The target was RNA polymerase subunit sigma-24 from the Cyanobacteriota/Melainabacteria group.

Target sequence: MSKQNYKKIPQYLLIKMAQDNDFKAIEELVRRIQKEIFGIFMHLCKKREIVADLTQEALVKIAKNLHKLKNVSKFKTWANRIAVNLFYDELRKSAKQIENVDINDENQAEEIKDDSMLPLDKCLASELGCIIKNSILTLPIDSRIAIVLREFEGLSYEDIANLTKTNINTVKSRISRARLQLKNTLHDYI

Starting minibinder sequence: MDLIKYVNMFIRDYDPDDFTEEEKRLYSQKEKFMEKFENEGELTEEEEKEFEKTVKKLLKRILKK

Folding the sequences together gives this model.
């Protein structure tokens, strides 16, 4: 009975209820944001298994730290920062593992193999959609984060600058370079 | 559907009033598919193929600008 009621609660109120340890509000909030958070990592990370792990970790951190959010209207930027920080943490872990592993990293070869035309991508995306998603994954990391936050999360340039700890002009440059690279890559395939 | 998000990323900076007649036709056809998806929650497999074909033609013309 209260499940139907929770699905109709506006998100700003749902967040306040979740901050007051209403566990059904927490469950509904997670249900609402899960696909969005998954989408962020799908466009940042090449490896499908890492996407699922980071998504789960981000949702847990969001729920666990929700009481620290002072301005509920900033929830989206706040949650996206958690996701981006987890992605950077994953990059640092991967870089350390590569440095600790000698030449001929077989995991890199396995990752390339795992990254190509996975059944999930074929089932969930059109051929053109797969090409565009893979093109996003080829962007330099800072440009990739900026374009994902701008185009998929709808964050303002100011919010992206604050989230990524840089200035607006740098964000504009990152997005401009990302768009140009994506247009050029797509042009070659069309 | 992710393709809807992707096509908007490329065409956001273009004014449909500046399109040629064929570009306007393709844009209108794209909008019909997007409206159906929004109203019904999904497209058939045939409709998804036609939507992708329409988007490819539109982007090919627009990205040359």
């Amino acid at each position: 009975m209260s499940k139907q009621n929770y699905k109709k609660i506006p998100q700003y109120l749902l967040i306040k209820m979740a901050q007051d340890n209403d566990f059904k509000a927490i469950e509904e909030l997670v249900r609402r944001i899960q696909k969005e958070i998954f989408g962020i990592f799908m466009h940042l990370c090449k490896k499908r298994e890492i996407v699922a792990d980071l998504t789960q970790e981000a949702l847990v951190k969001i729920a666990k730290n929700l009481h620290k959010l002072k301005n509920v209207s900033k929830f989206k930027t706040w949650a996206n920062r958690i996701a981006v920080n987890l992605f950077y943490d994953e990059l640092r872990k991967s870089a350390k593992q590569i440095e600790n592993v000698d030449i001929n990293d077989e995991n890199q070869a396995e990752e390339i193999k795992d990254d190509s035309m996975l059944p999930l991508d074929k089932c969930l995306a059109s051929e053109l959609g797969c090409i565009i998603k893979n093109s996003i994954l080829t962007l330099p990391i800072d440009s990739r984060i900026a374009i994902v936050l701008r185009e998929f999360e709808g964050l303002s340039y100011e919010d992206i600058a604050n989230l990524t700890k840089t200035n607006i002009n740098t964000v504009k440059s990152r997005i401009s370079r990302a768009r140009l690279q994506l247009k050029n890559t797509l042009h070659d395939y069309i | 559907m992710d393709l809807i998000k992707y096509v908007n990323m490329f065409i956001r900076d273009y004014d449909p009033d500046d399109f040629t007649e064929e570009e306007k036709r393709l844009y209108s056809q794209k909008e019909k598919f997007m409206e159906k998806f929004e109203n019904e929650g999904e497209l058939t497999e045939e409709e998804e193929k036609e939507f992708e074909k329409t988007v490819k033609k539109l982007l090919k013309r627009i990205l040359k600008k």

All structures and outcomes described here were predicted by computation, and none was measured in the laboratory.

The first variant changed lysine 56 to leucine and leucine 59 to isoleucine in the binder's third helix. Lys56 had grazed target Leu128 and Ile190, and Leu59 had grazed Leu186 and Ile190. The pair was a heavy loser in predicted binding against the starting design. No reliable bound arrangement emerged, so contacts could not explain the loss.

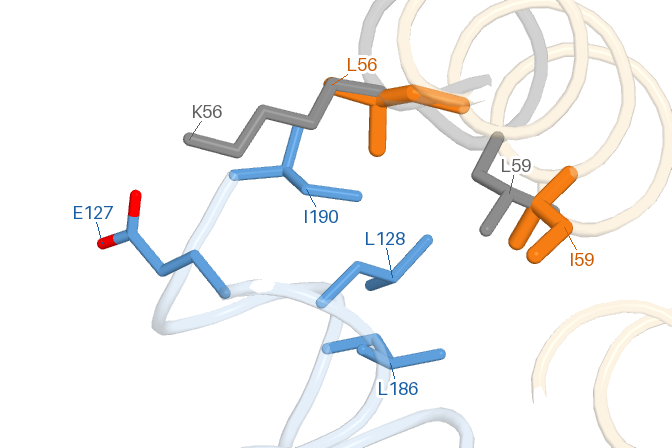
Lysine 56 to leucine and leucine 59 to isoleucine near target Leu128, Leu186 and Ile190, with old side chains gray, new ones orange and target residues blue. Each close-up shows one of several predicted models, with close polar atoms joined by dashes; the discussion ignores those that don't recur across predictions.

The next variant combined lysine 56 to histidine with lysine 64 to glutamate, replacing a residue that had brushed target His187. This binder was predicted to underperform the running best, still the starting design. His56 rested against target Leu128, while Glu64 found no steady partner. Binder Glu52 lost its hold on Leu128 and Phe10 lost target Ile132, which may have outweighed the new contact.

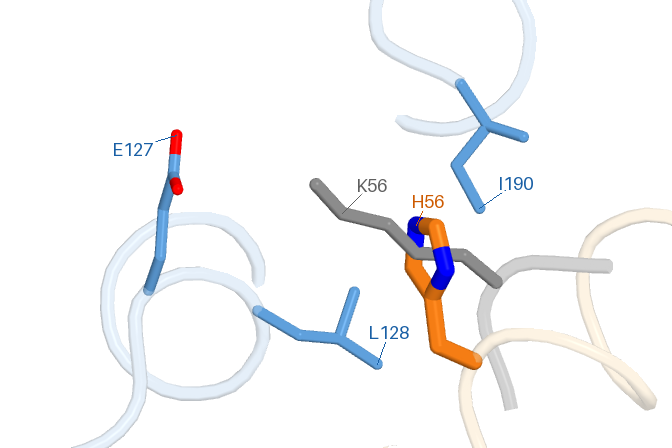
Lysine 56 to histidine beside target Glu127, Leu128 and Ile190.

Glutamate 52 to leucine altered a third-helix residue that lay against target Glu127 and Leu128, close to the negative charge of the former and hydrogen-bonded to the backbone of the latter. The prediction read as a large loss in affinity. The binder could not be placed with confidence, perhaps because a leucine side chain cannot make that hydrogen bond.

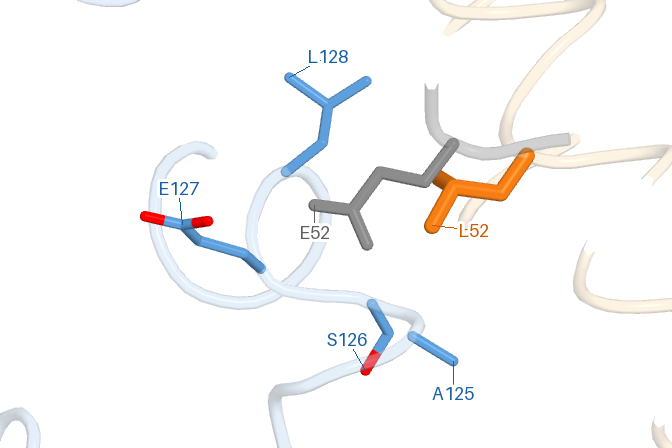
Glutamate 52 to leucine beside target Ser126, Glu127 and Leu128.

Glutamate 52 to lysine reversed the charge of the same residue next to target Glu127 and Leu128. The mutation was expected to impair binding severely. Again no dependable complex formed. Neither leucine nor lysine can accept a hydrogen bond through its side chain, which suggested that the backbone bond mattered more than relief of charge repulsion.

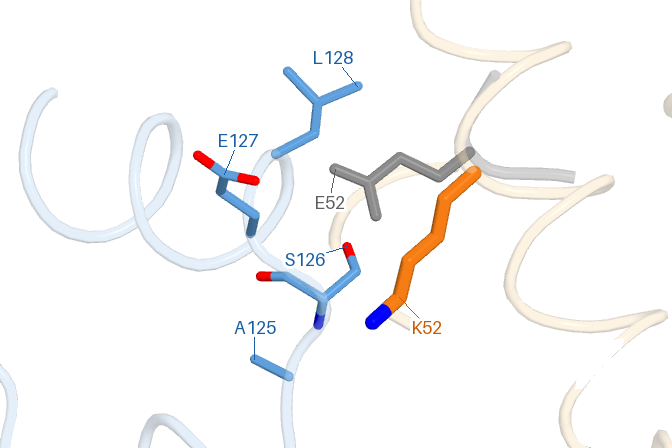
Glutamate 52 to lysine, overlaid on the earlier design's pose, near target Glu127 and Leu128.

In the first helix, lysine 5 to histidine accompanied methionine 9 to histidine. Lys5 had leaned on target Phe152, and Met9 on Ile136, Glu151 and Leu182. Set against the running best, the variant was modelled as a far weaker binder. Its position on the target was uncertain. A polar ring may have suited the largely nonpolar surroundings of Met9 poorly, though neither mutation was tested alone.

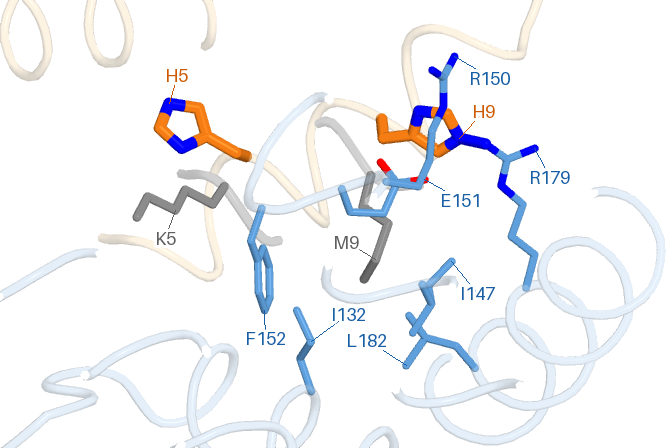
Lysine 5 to histidine and methionine 9 to histidine near target Glu151, Phe152 and Leu182.

Aspartate 2 to leucine replaced a residue at the start of the first helix that had no lasting target contact. For the complex, this was computed to be an affinity-enhancing change, and the variant became the running best. Leu2 settled against target His43 and Leu124, and binder Asp13 gained a salt bridge to target Lys183. The nonpolar side chain probably extended the interface over surface that aspartate had left unused.

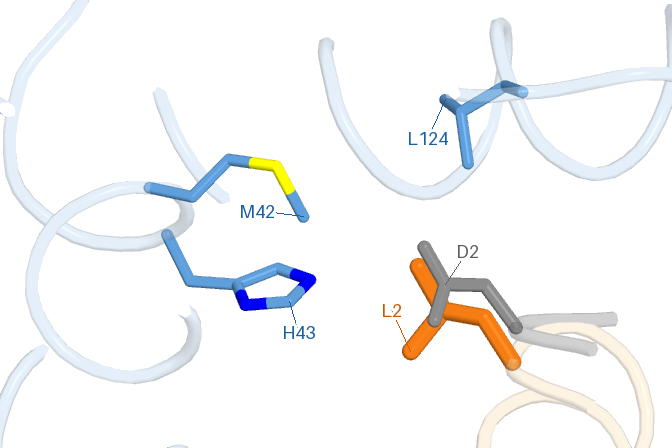
Aspartate 2 to leucine beside target Met42, His43 and Leu124.

Glutamate 48 to phenylalanine changed another residue with no steady partner, this time in the third helix. The mutation ranked as roughly neutral for predicted binding and was not kept. Phe48 reached target Ser126, but a small polar loop residue presumably offered the ring little surface to bury.

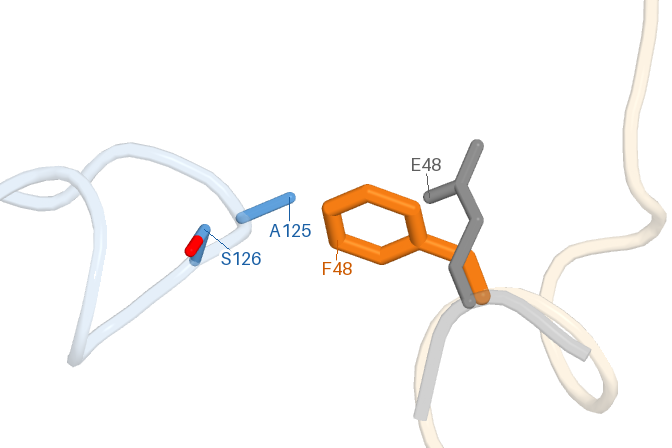
Glutamate 48 to phenylalanine beside target Ala125 and Ser126.

Methionine 9 to tyrosine was paired with glutamate 52 to aspartate. In the running best, Met9 touched target Ile147, Glu151 and Leu182, while Glu52 touched Ser126 and Leu128 and kept its backbone bond. The variant was predicted to fall far short of that design. No trustworthy pose was found. Tyrosine may have been too bulky, or aspartate too short to reach the target backbone.

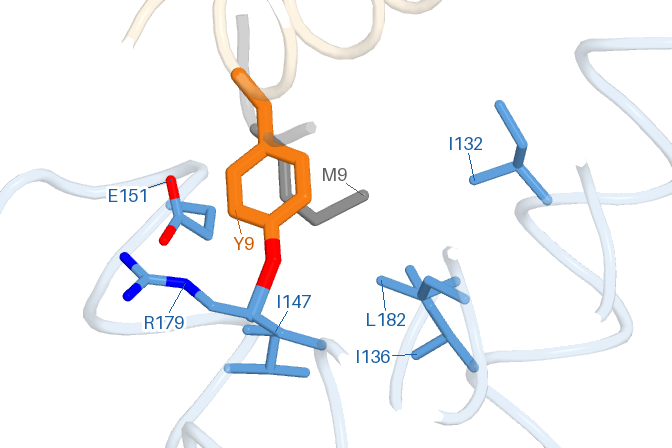
Methionine 9 to tyrosine among target Ile136, Ile147, Glu151 and Leu182.

Methionine 9 to phenylalanine came with phenylalanine 10 to tyrosine. Next to Met9 and its pocket, Phe10 had covered target Ile132, Leu182, Lys183 and Leu186. The calculation pointed to a large drop in affinity. Yet Tyr10 kept those partners, and Phe9 added target Ile136, Phe152 and a backbone hydrogen bond with Arg179. Binder Asp13 lost its bridge to Lys183, and Glu52 lost target Ser126. The contacts did not readily explain so large a drop, although crowding or a buried hydroxyl could have contributed.

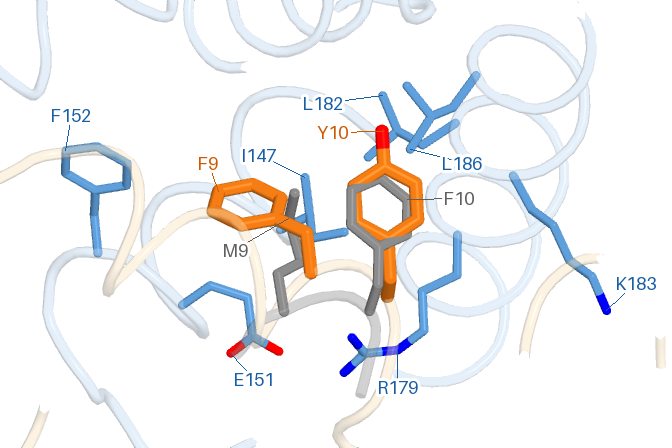
Methionine 9 to phenylalanine and phenylalanine 10 to tyrosine near target Ile147, Phe152, Leu182 and Leu186.

Lysine 56 to arginine and lysine 60 to leucine altered third-helix residues resting on target Leu128 and Ile190, respectively. Together they were expected to weaken binding greatly. Both new side chains met Ile190, and position 56 no longer touched Leu128. That shift may have been costly, but it hardly accounted for the size of the effect.

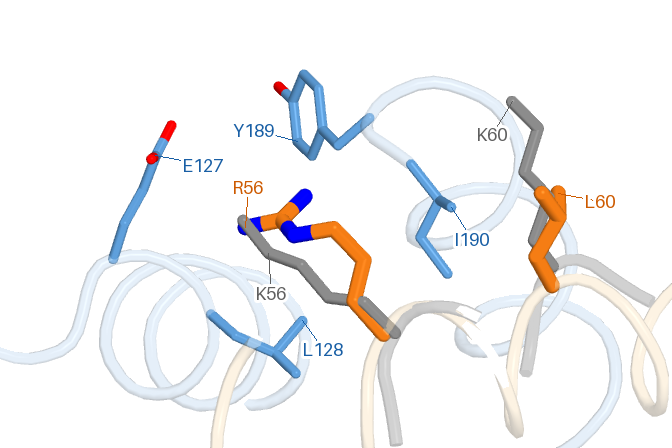
Lysine 56 to arginine and lysine 60 to leucine near target Leu128, Tyr189 and Ile190.

Lysine 56 to leucine was then joined by leucine 63 to isoleucine. Lys56 had lain against target Leu128, and Leu63 against Lys183 and Leu186. Compared with the running best, this was a much weaker predicted binder. Leu56 only skimmed the target, whereas Ile63 kept the earlier partners and added His187 and a backbone hydrogen bond with Lys183. Binder Glu52 lost its backbone bond and Asp13 its bridge to Lys183. Every replacement of Lys56 had now accompanied a loss, suggesting a role for lysine there, though always alongside a second mutation.

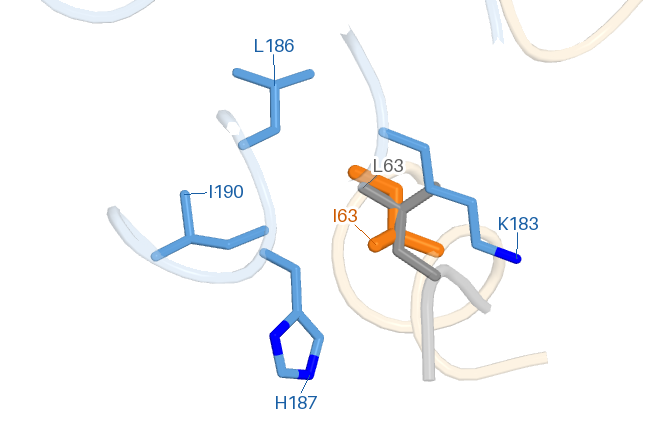
Leucine 63 to isoleucine beside target Lys183, Leu186 and His187.

Phenylalanine 10 to leucine and leucine 63 to phenylalanine exchanged two side chains that both touched target Lys183 and Leu186. In the modelled complex the exchange raised affinity, and both mutations joined Leu2 in the running best. Leu10 retained target Ile132, Leu182 and Leu186, while Phe63 covered Lys183 and Leu186 and reached Ile190. The ring may have fitted this nonpolar patch better from the third helix. The gain came despite the loss of the bridge between binder Asp13 and Lys183.

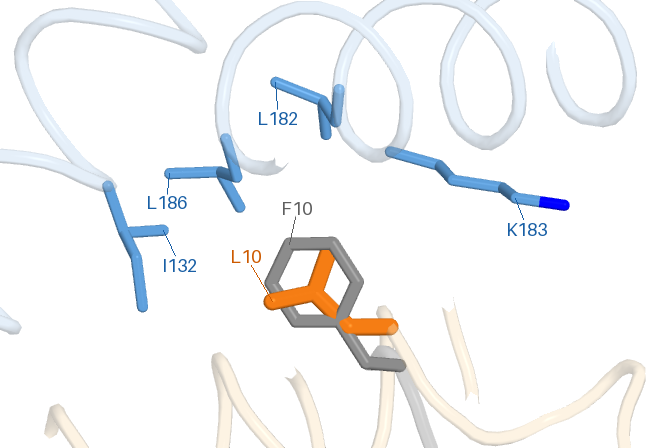
Phenylalanine 10 to leucine among target Ile132, Leu182, Lys183 and Leu186.

Leucine 10 to asparagine was combined with aspartate 13 to threonine. Leu10 had occupied that nonpolar patch, and Asp13, in the following loop, had formed a salt bridge with target Arg179. The pair lost badly in predicted binding. No convincing placement remained, plausibly because a polar amide faced hydrophobic residues just as a charge pair was removed.

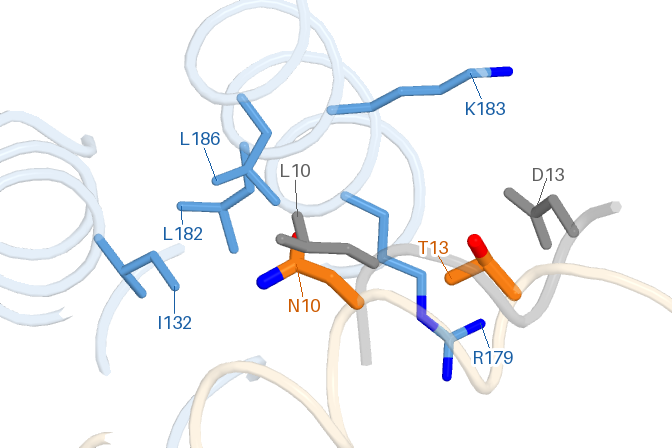
Leucine 10 to asparagine and aspartate 13 to threonine near target Ile132, Arg179 and Leu182.

Arginine 12 to glutamine was tried with phenylalanine 63 to leucine. Arg12, in the first helix, had bridged to target Glu151 while lying against the like-charged Arg179, and Phe63 had spanned Lys183, Leu186 and Ile190. The variant was predicted to perform about like the running best and was not adopted. Gln12 hydrogen-bonded to both Glu151 and Arg179, and binder Asp13 regained Lys183, but Leu63 fell short of Ile190 and binder Leu10 lost Leu186. Polar gains may have offset poorer packing, or both mutations may have mattered little.

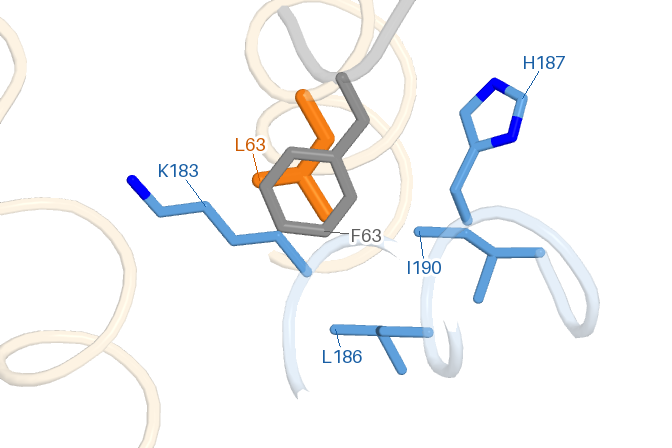
Phenylalanine 63 to leucine beside target Lys183, Leu186 and Ile190.

Leucine 2 to methionine came with methionine 34 to glutamate. Leu2 by then touched only target His43, and Met34, in the second helix, had no persistent target contact. The prediction indicated a gain in affinity, and both mutations were kept. Met2 reached target His43, Leu124 and Phe152, and binder Met9 gained a backbone hydrogen bond with target Arg179. The longer, flexible side chain at position 2 was a plausible cause. Glu34 made no steady contact, but its contribution could not be separated.

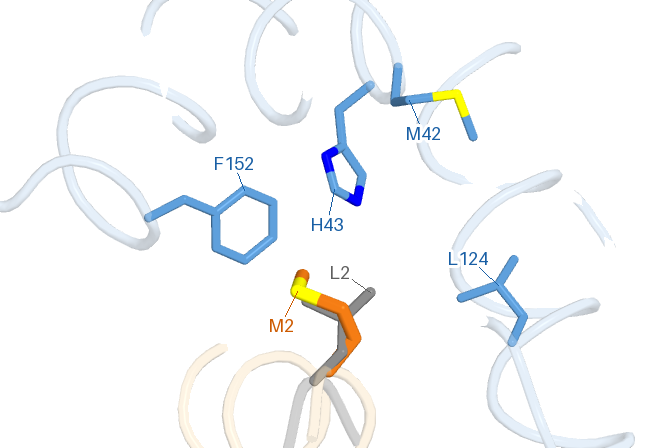
Leucine 2 to methionine beside target His43, Leu124 and Phe152.

This variant, carrying Met2, Leu10, Glu34 and Phe63, was the best overall. Its interface was modelled with confidence, and its predicted binding was far better than that of the starting design.

Final sequence: MMLIKYVNMLIRDYDPDDFTEEEKRLYSQKEKFEEKFENEGELTEEEEKEFEKTVKKLLKRIFKK

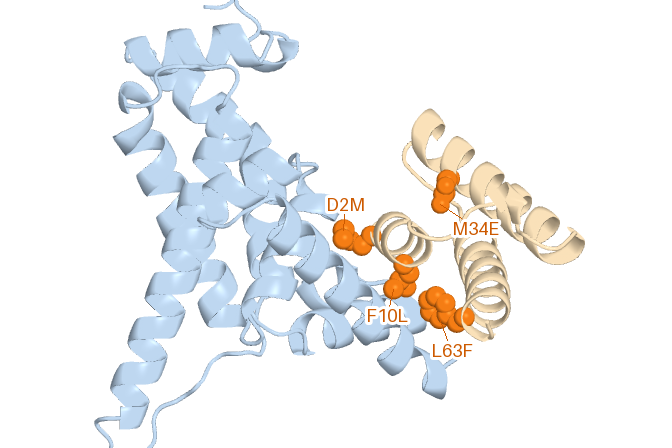
The whole final complex, with the target pale blue, the binder pale orange and side chains that differ from the start as orange spheres.

The predictions favored a largely nonpolar face on the binder's first helix. It held leucine or methionine at position 2 against target His43, flexible methionine at 9 near Ile147 and Leu182, and leucine at 10, partnered by third-helix phenylalanine at 63, around Leu186. Binder Tyr6, never varied, hydrogen-bonded to His43 and lay against target Ile132, Ile136 and Phe152.

Around that core, the predictions favored glutamate at 52 for the backbone of target Leu128. Less certainly, they favored aspartate at 13 for Arg179 and lysines at 56 and 60, which finally met target Tyr189 and Ile190. Position 12 appeared to accept arginine or glutamine opposite target Glu151. The clearest change to avoid was replacing Glu52, while paired mutations also warned against rings at position 9 and polar groups at 10. Added contacts alone did not ensure better predicted binding.